The target is a cystatin domain-containing protein.

Target sequence: MAGGWNLKEISSKLPEDVEKGFKEVTQHLVGASYEPVLYAGSQVVAGFNYMIICKQILSDKDATEHLVKLVINVFNEKWSIVDIDEIV

Starting antibody Fv: VH: EVQLVESGGGLVKPGGSLRLSCAASGFTFFFYIMHWVRQAPGKGLEWVSSINGLYGKIYYADSVKGRFTISRDNSGNSLFLQMNSLRVEDTAVYYCARSRIFDTEYSLSRNSFNWGQGTLVTVSS VL: QSVLTQTPSASGTPGQRVTISCSGSRSNIGAGFVYWFQQFPGAAPQLLIYRNNERASGVPARFSGSKSDTSASLAISGLRSEDEAHYYCAAQDDSSNSLVFGGGTKVTVL

The two are predicted to dock like this:
């Protein structure tokens, strides 16, 4: 059963294990690059979810930028993307 | 308002080719899976192809694999379907559709799936 | 042949409840979310229900969706003449990486 979000460790820097997971799930994405801006928190699920606010830079000729909400999960040492949403 | 507008349908002989286009507006095109879905006259909906821009994944129905090519131009907000070696059974209205890549409780939007108006492709001698 | 199985027709009188079933498998309905679409004659399909039971914007509360195991259901309570249309279920199929549709159900208002 999913717990509430733990927001007590909000930071401009990702925790070390979250940073490794972020790089793992984003390195295979195409058409854009992602730069973490804010670590927003964690949630207990079957493993852990982490919420990260990112700057997204598209690989188009204008280098279009968006601010996105990224939720990633770790379960049994495997990282995956749960959600990505455009903020702006 | 989300809008998807298909074009490029028409009459073509078996063995011929057509290129369908779908112009998208009212949303950030990059964040969605784009689909082609067709409906033969008097029949139900049949999925044709999908393209996931986030992961670069492309999938085709077995009935069109090797003959149809889906592509997208994110900077131009456009989806395409190149149809080659057309057959009479490809006759249908072709719809452009979008769906969310992730449609979960974490999603900020309530509109998860939208259709265009369709474009008619007739394959006939 | 549709991947998801729907009965081809359903009917009711105005004010009655009509239920449409959609049967799938563990790789589609059992693994993910169900969509329902409404299609009037000569028009494109429109989203009615997403995520099994969430109504799309502007959809009246008399439409409700549910899912159990590998089957899904759409209910129309308080049937109205304007509800006469074809209804399609759909789901992502994880085994074929495809979007799969039911064959459609024609709802007739008597």

All structures and binding changes described here were computed by a model, and none was measured.

## Heavy Tyr106Arg

The swap Tyr106Arg in heavy CDR3 (each chain is numbered sequentially) was predicted to impair binding. The tyrosine had rested against target Trp5, Val82 and Asp83, with hydrogen bonds to Gln43 and Asn49 and a backbone hydrogen bond to Lys69. The mutant could not be placed reliably, so repulsion between arginine and target Lys69 is only a possible cause. The starting design remained the incumbent.

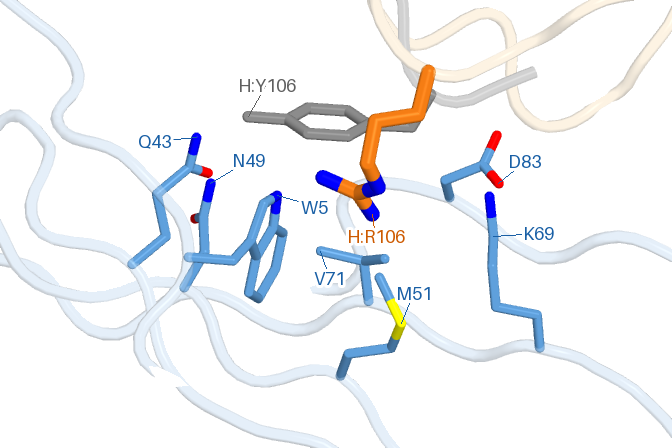
Heavy Tyr106Arg overlaid on the earlier pose, with the old side chain gray, the new one orange, and target residues including Trp5, Gln43, Asn49 and Lys69 blue. In every panel, a dashed line is a polar contact in that particular model; the description keeps to bonds found in a majority of the models.

## Heavy Phe29Met

Phe29Met, in heavy CDR1, was predicted to improve binding, and this mutant became the incumbent. Neither side chain made lasting contact with the target, and neighbouring heavy Thr28 stopped packing against target Glu86. The contacts did not explain the gain, though a more flexible side chain may have let the loop settle differently.

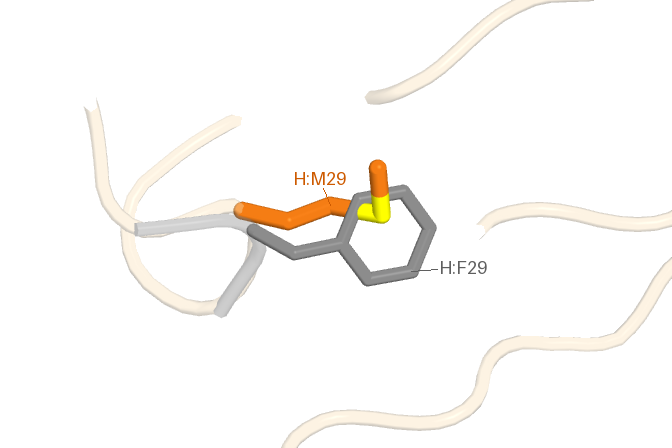
Heavy Phe29Met, with no target residue near enough to draw.

## Heavy Phe31Tyr

Adding a hydroxyl in heavy CDR1 with Phe31Tyr impaired predicted binding. Phenylalanine had lain against target Gln56, His66, Val68 and Glu86. Tyrosine gained a hydrogen bond to Gln56 and contact with Ile84 but left His66 and Val68. Among other shifts, heavy Phe30 lost target Gln56 and heavy Leu54 lost target Leu29. The new bond apparently did not repay the disturbed packing.

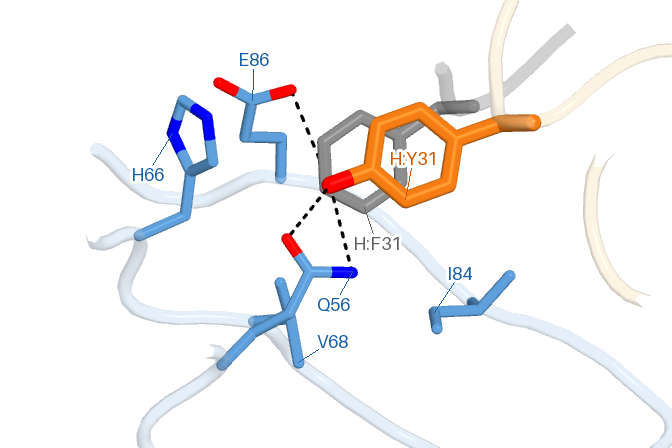
Heavy Phe31Tyr with target Gln56, His66, Val68, Ile84 and Glu86.

## Heavy Leu108Pro

Leu108Pro in heavy CDR3 left predicted binding about the same and was not kept. Leucine's packing and backbone hydrogen bond with target Asp85 gave way to proline lying against Asp83. Heavy Tyr106 lost its bonds to target Gln43 and Asn49, while heavy Arg110 formed a salt bridge with target Asp83 and heavy Ser107 bonded to the backbone of target Val82. These gains and losses may have cancelled out.

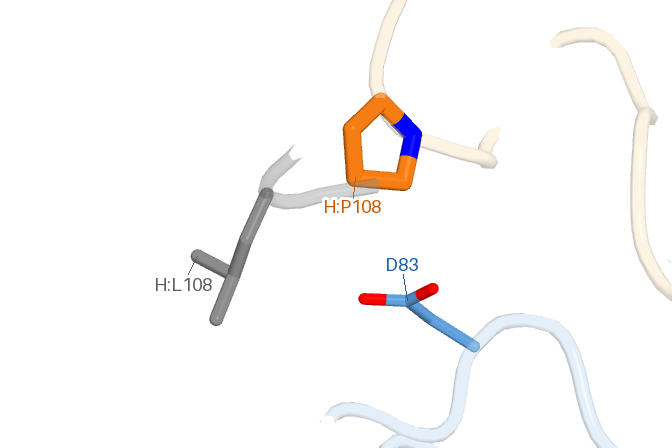
Heavy Leu108Pro beside target Asp83, with the earlier binder overlaid on the new pose.

## Heavy Tyr106Ser

With heavy Tyr106Ser, modelled binding was essentially unchanged, and the incumbent stayed. Serine gave up the ring's packing and the bonds to target Gln43 and Asn49, but it kept the backbone bond to Lys69 and added a hydrogen bond to Asp83. Heavy Ser75 also reached target Asp60. The ring thus seemed replaceable, suggesting that arginine's trouble lay in its own charge or shape.

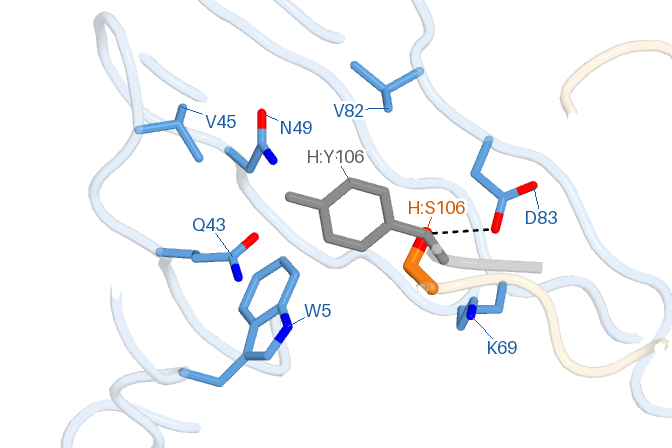
Heavy Tyr106Ser among target residues including Trp5, Gln43, Asn49, Lys69 and Asp83.

## Heavy Leu54Asp

In heavy CDR2, Leu54Asp was predicted to impair binding severely. Leucine had nestled against target Leu29 and Ile84 while its main chain hydrogen-bonded to that of Val30. No dependable arrangement emerged for the mutant complex. A likely reason is the cost of stripping water from a carboxylate to put it between nonpolar side chains.

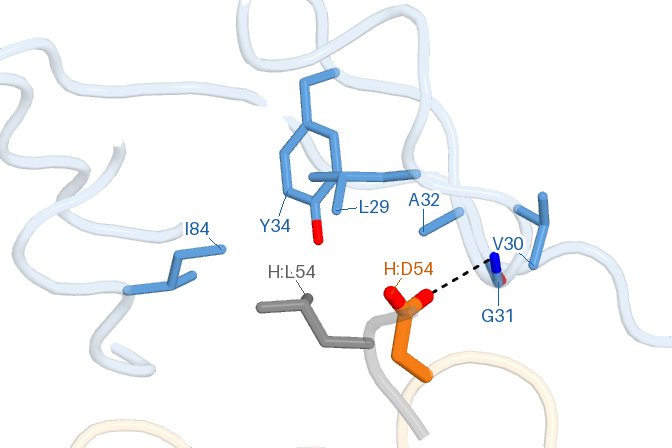
Heavy Leu54Asp near target residues including Leu29, Val30, Tyr34 and Ile84.

## Heavy Leu54Tyr

An aromatic swap at the same position, heavy Leu54Tyr, impaired computed binding. Tyrosine retained the contacts with target Leu29 and Ile84 and the main-chain bond to Val30, so no lost contact accounted for the result. The site may suit a compact aliphatic group better than a long ring with a polar tip.

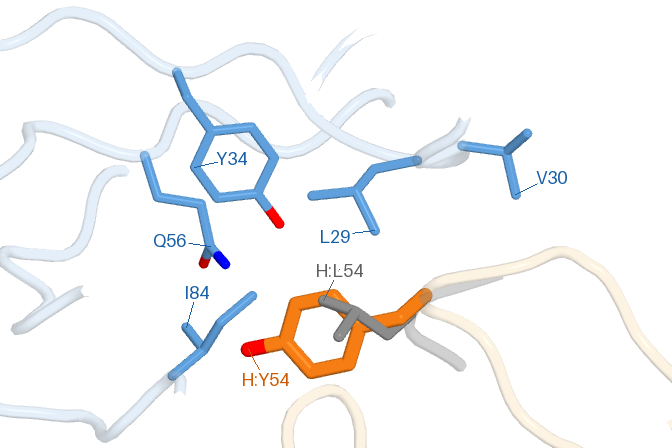
Heavy Leu54Tyr with target Leu29, Val30, Tyr34, Gln56 and Ile84.

## Heavy Thr28His

The heavy CDR1 swap Thr28His was predicted to impair binding. Threonine had hydrogen-bonded to target Glu86, whereas histidine leaned on target His66 instead. A small hydroxyl is a good partner for a carboxylate, and that bond was probably worth more than contact between the imidazole rings.

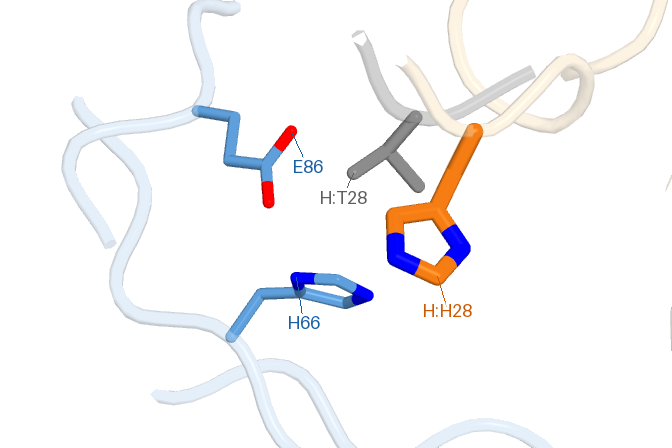
Heavy Thr28His with target His66 and Glu86.

## Heavy Asn111Ser

Asn111Ser in heavy CDR3 improved predicted binding and joined heavy Phe29Met in the incumbent. Neither asparagine nor serine engaged the target consistently. Any benefit was presumably indirect, perhaps through the shape of the loop.

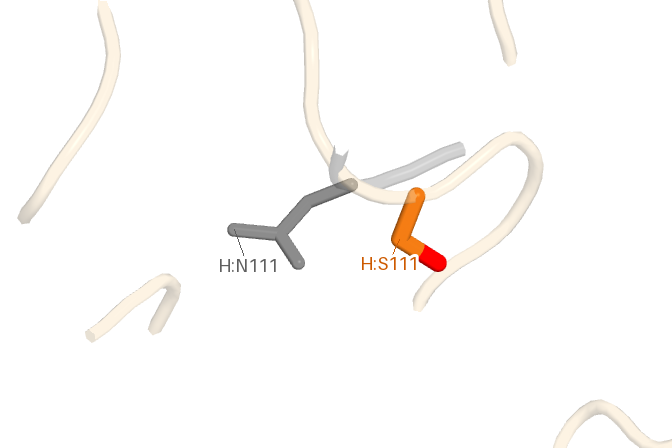
Heavy Asn111Ser, with no target residue within drawing range.

## Heavy Gly53Leu

Gly53Leu added a side chain in heavy CDR2 and was predicted to improve binding, so it too was carried forward. Like glycine, leucine only grazed target Val30, leaving the gain unexplained by contacts. Replacing glycine restricts the backbone, which might have steadied the adjacent heavy Leu54 and Tyr55.

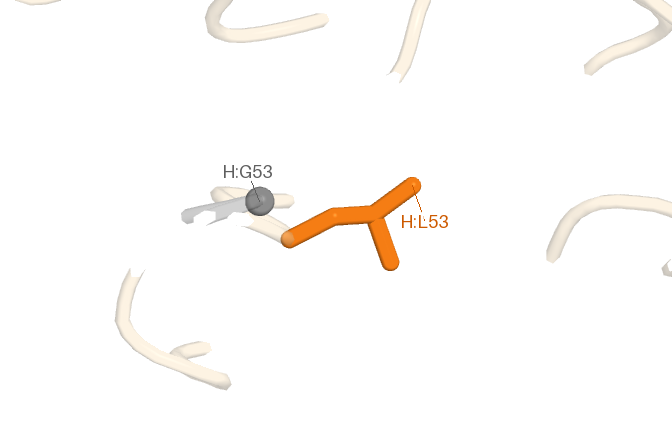
Heavy Gly53Leu, with no target residue close enough to show.

## Heavy Leu108Lys

Heavy Leu108Lys made no appreciable difference to predicted binding, and the incumbent kept leucine. Lysine lost the hold on target Asp85 and found no stable partner, despite the acidic residues in this region. Heavy Tyr106 also lost contacts with target Trp5, Gln43 and Lys69. In possible compensation, target Gly31 gained packing from heavy Phe30 and a main-chain bond with heavy Leu54.

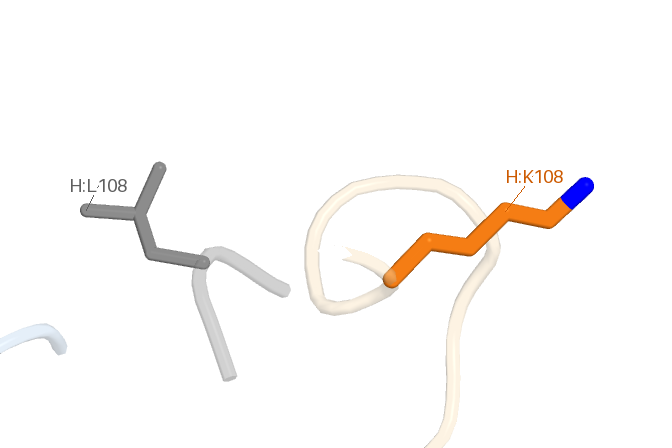
Heavy Leu108Lys, with the earlier binder overlaid on the new pose and no target residue near enough to draw.

## Heavy Leu54Pro

Heavy Leu54Pro greatly impaired modelled binding. The main-chain bond to target Val30 survived, and heavy Phe30 picked up target Ala32, but proline no longer reached target Leu29 or Ile84. Together with the aspartate and tyrosine mutants, this suggested that the position needed a well-fitted hydrophobic side chain, although proline's backbone constraint may also have mattered.

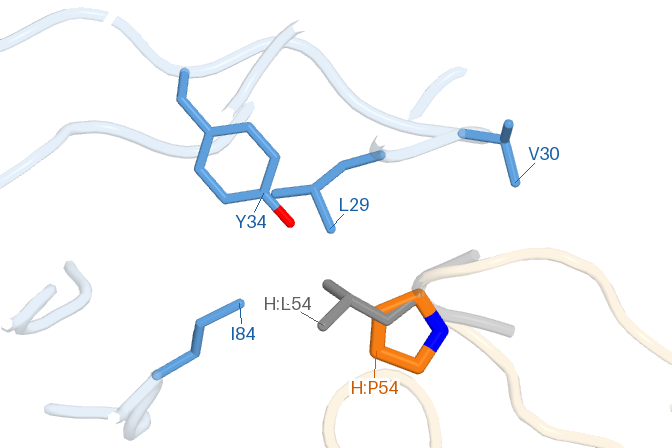
Heavy Leu54Pro with target Leu29, Val30, Tyr34 and Ile84.

## Heavy Phe30Met

For Phe30Met in heavy CDR1, the prediction was impaired binding. The ring had covered target Gln56 and Leu58, whereas methionine touched Gly31 instead, and heavy Phe31 lost target His66. A flat, rigid side chain probably covered this stretch of strand better and helped position its neighbour.

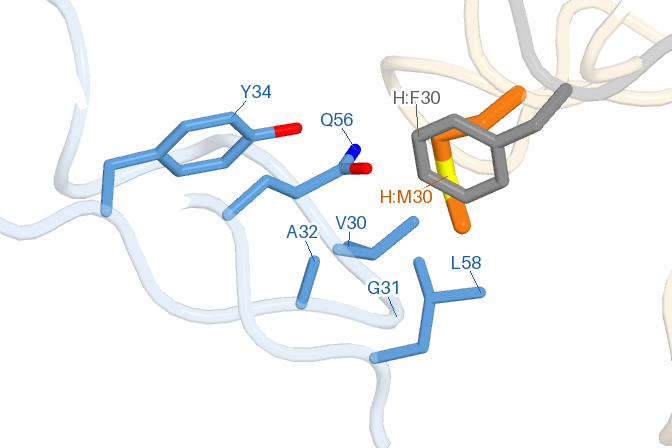
Heavy Phe30Met among target residues including Gly31, Gln56 and Leu58.

## Heavy Tyr55Phe

Removing a hydroxyl in heavy CDR2 with Tyr55Phe was predicted to impair binding sharply. Tyrosine had sat against target His28 and Leu29, and phenylalanine kept only Leu29. The hydroxyl may have extended the ring's reach to the polar histidine, but it made no modelled hydrogen bond to the target, and the lost contact hardly explained so large a penalty.

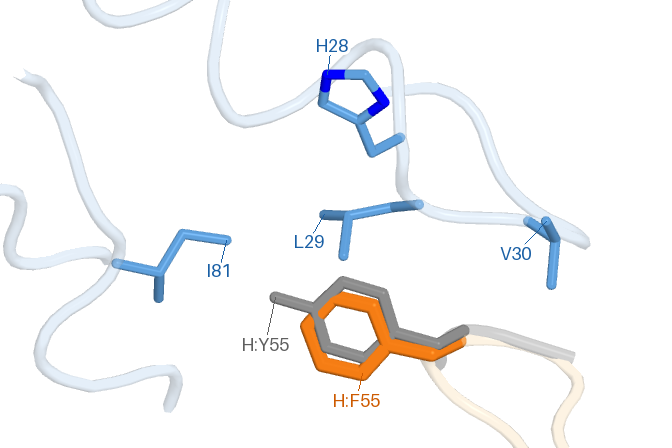
Heavy Tyr55Phe with target His28, Leu29, Val30 and Ile81.

## Heavy Ser107Tyr

Ser107Tyr, in heavy CDR3, impaired computed binding. Serine had merely brushed target Lys69, Asp83 and Asp85. Tyrosine settled onto Val82 and Asp83, but heavy Tyr106 lost its hydrogen bonds to target Gln43, Asn49 and Lys69. The added bulk seemed to displace the adjoining part of the loop without giving enough in return.

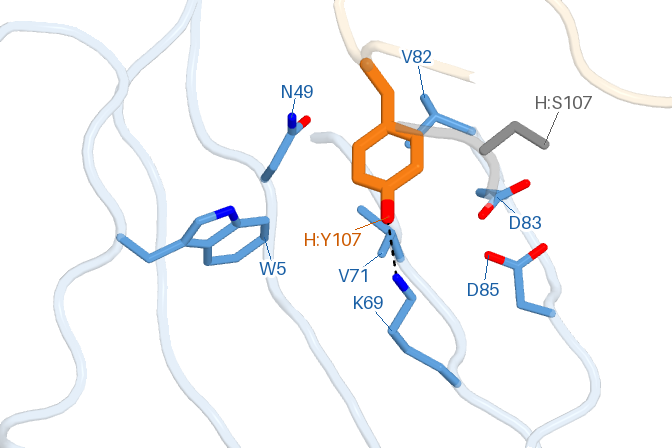
Heavy Ser107Tyr near target residues including Asn49, Lys69, Val82 and Asp83, with the earlier binder overlaid on the new pose.

## Heavy Tyr55Val

Heavy Tyr55Val was predicted to impair binding, though less than phenylalanine had. The short side chain lost target His28 and only skimmed Leu29 and Val30, while heavy Phe31 gained contact with target Asp85. Both replacements gave up His28, which hinted that this contact mattered, but the contacts did not show why valine cost less.

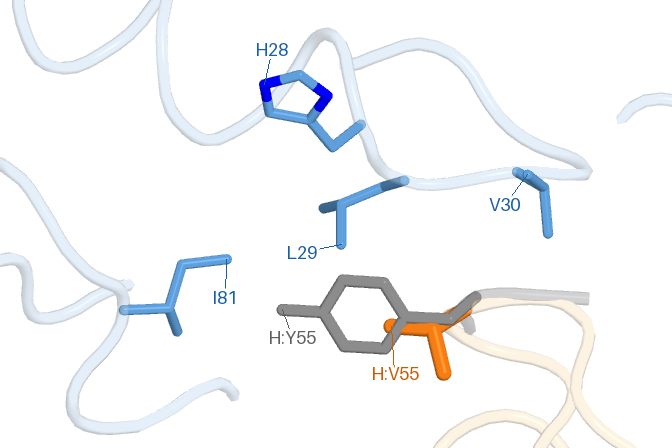
Heavy Tyr55Val with target His28, Leu29, Val30 and Ile81.

## The resulting design

The best design was the last incumbent, heavy Phe29Met/Gly53Leu/Asn111Ser, with the light chain unchanged. Together these swaps were predicted to improve binding greatly over the start, and the interface was modelled with moderate confidence.

Final sequence: VH: EVQLVESGGGLVKPGGSLRLSCAASGFTMFFYIMHWVRQAPGKGLEWVSSINLLYGKIYYADSVKGRFTISRDNSGNSLFLQMNSLRVEDTAVYYCARSRIFDTEYSLSRSSFNWGQGTLVTVSS VL: QSVLTQTPSASGTPGQRVTISCSGSRSNIGAGFVYWFQQFPGAAPQLLIYRNNERASGVPARFSGSKSDTSASLAISGLRSEDEAHYYCAAQDDSSNSLVFGGGTKVTVL

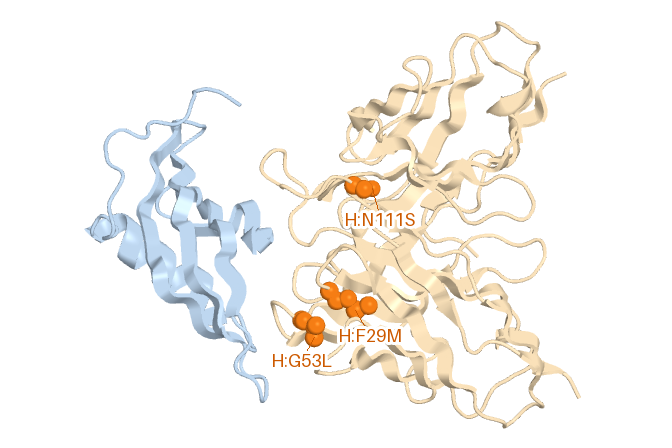
The whole final complex, with the target pale blue, the binder pale orange and the side chains changed from the start as orange spheres.

## What this target wants

The predictions favored a heavy-chain interface that was most sensitive in CDR2. They preferred aliphatic heavy Leu54 against target Leu29 and Ile84, and heavy Tyr55, hydroxyl included, against target His28 and Leu29. In CDR1 they favored heavy Thr28 bonding to target Glu86, with plain aromatic rings at heavy 30, over target Gln56 and Leu58, and heavy 31, around target His66 and Val68.

In CDR3, heavy Phe102 lay on target Ile81, Val82 and Asp83, and heavy Glu105 on target Met1, but neither was varied. Serine at heavy 106 and proline or lysine at heavy 108 were tolerated without gain.

The predictions argued against aspartate, proline or tyrosine at heavy 54, phenylalanine or valine at heavy 55, arginine at heavy 106 and a bulky ring at heavy 107. Every predicted improvement came from a loop position with little or no target contact, which favors preserving the main contacting side chains and varying the residues around them.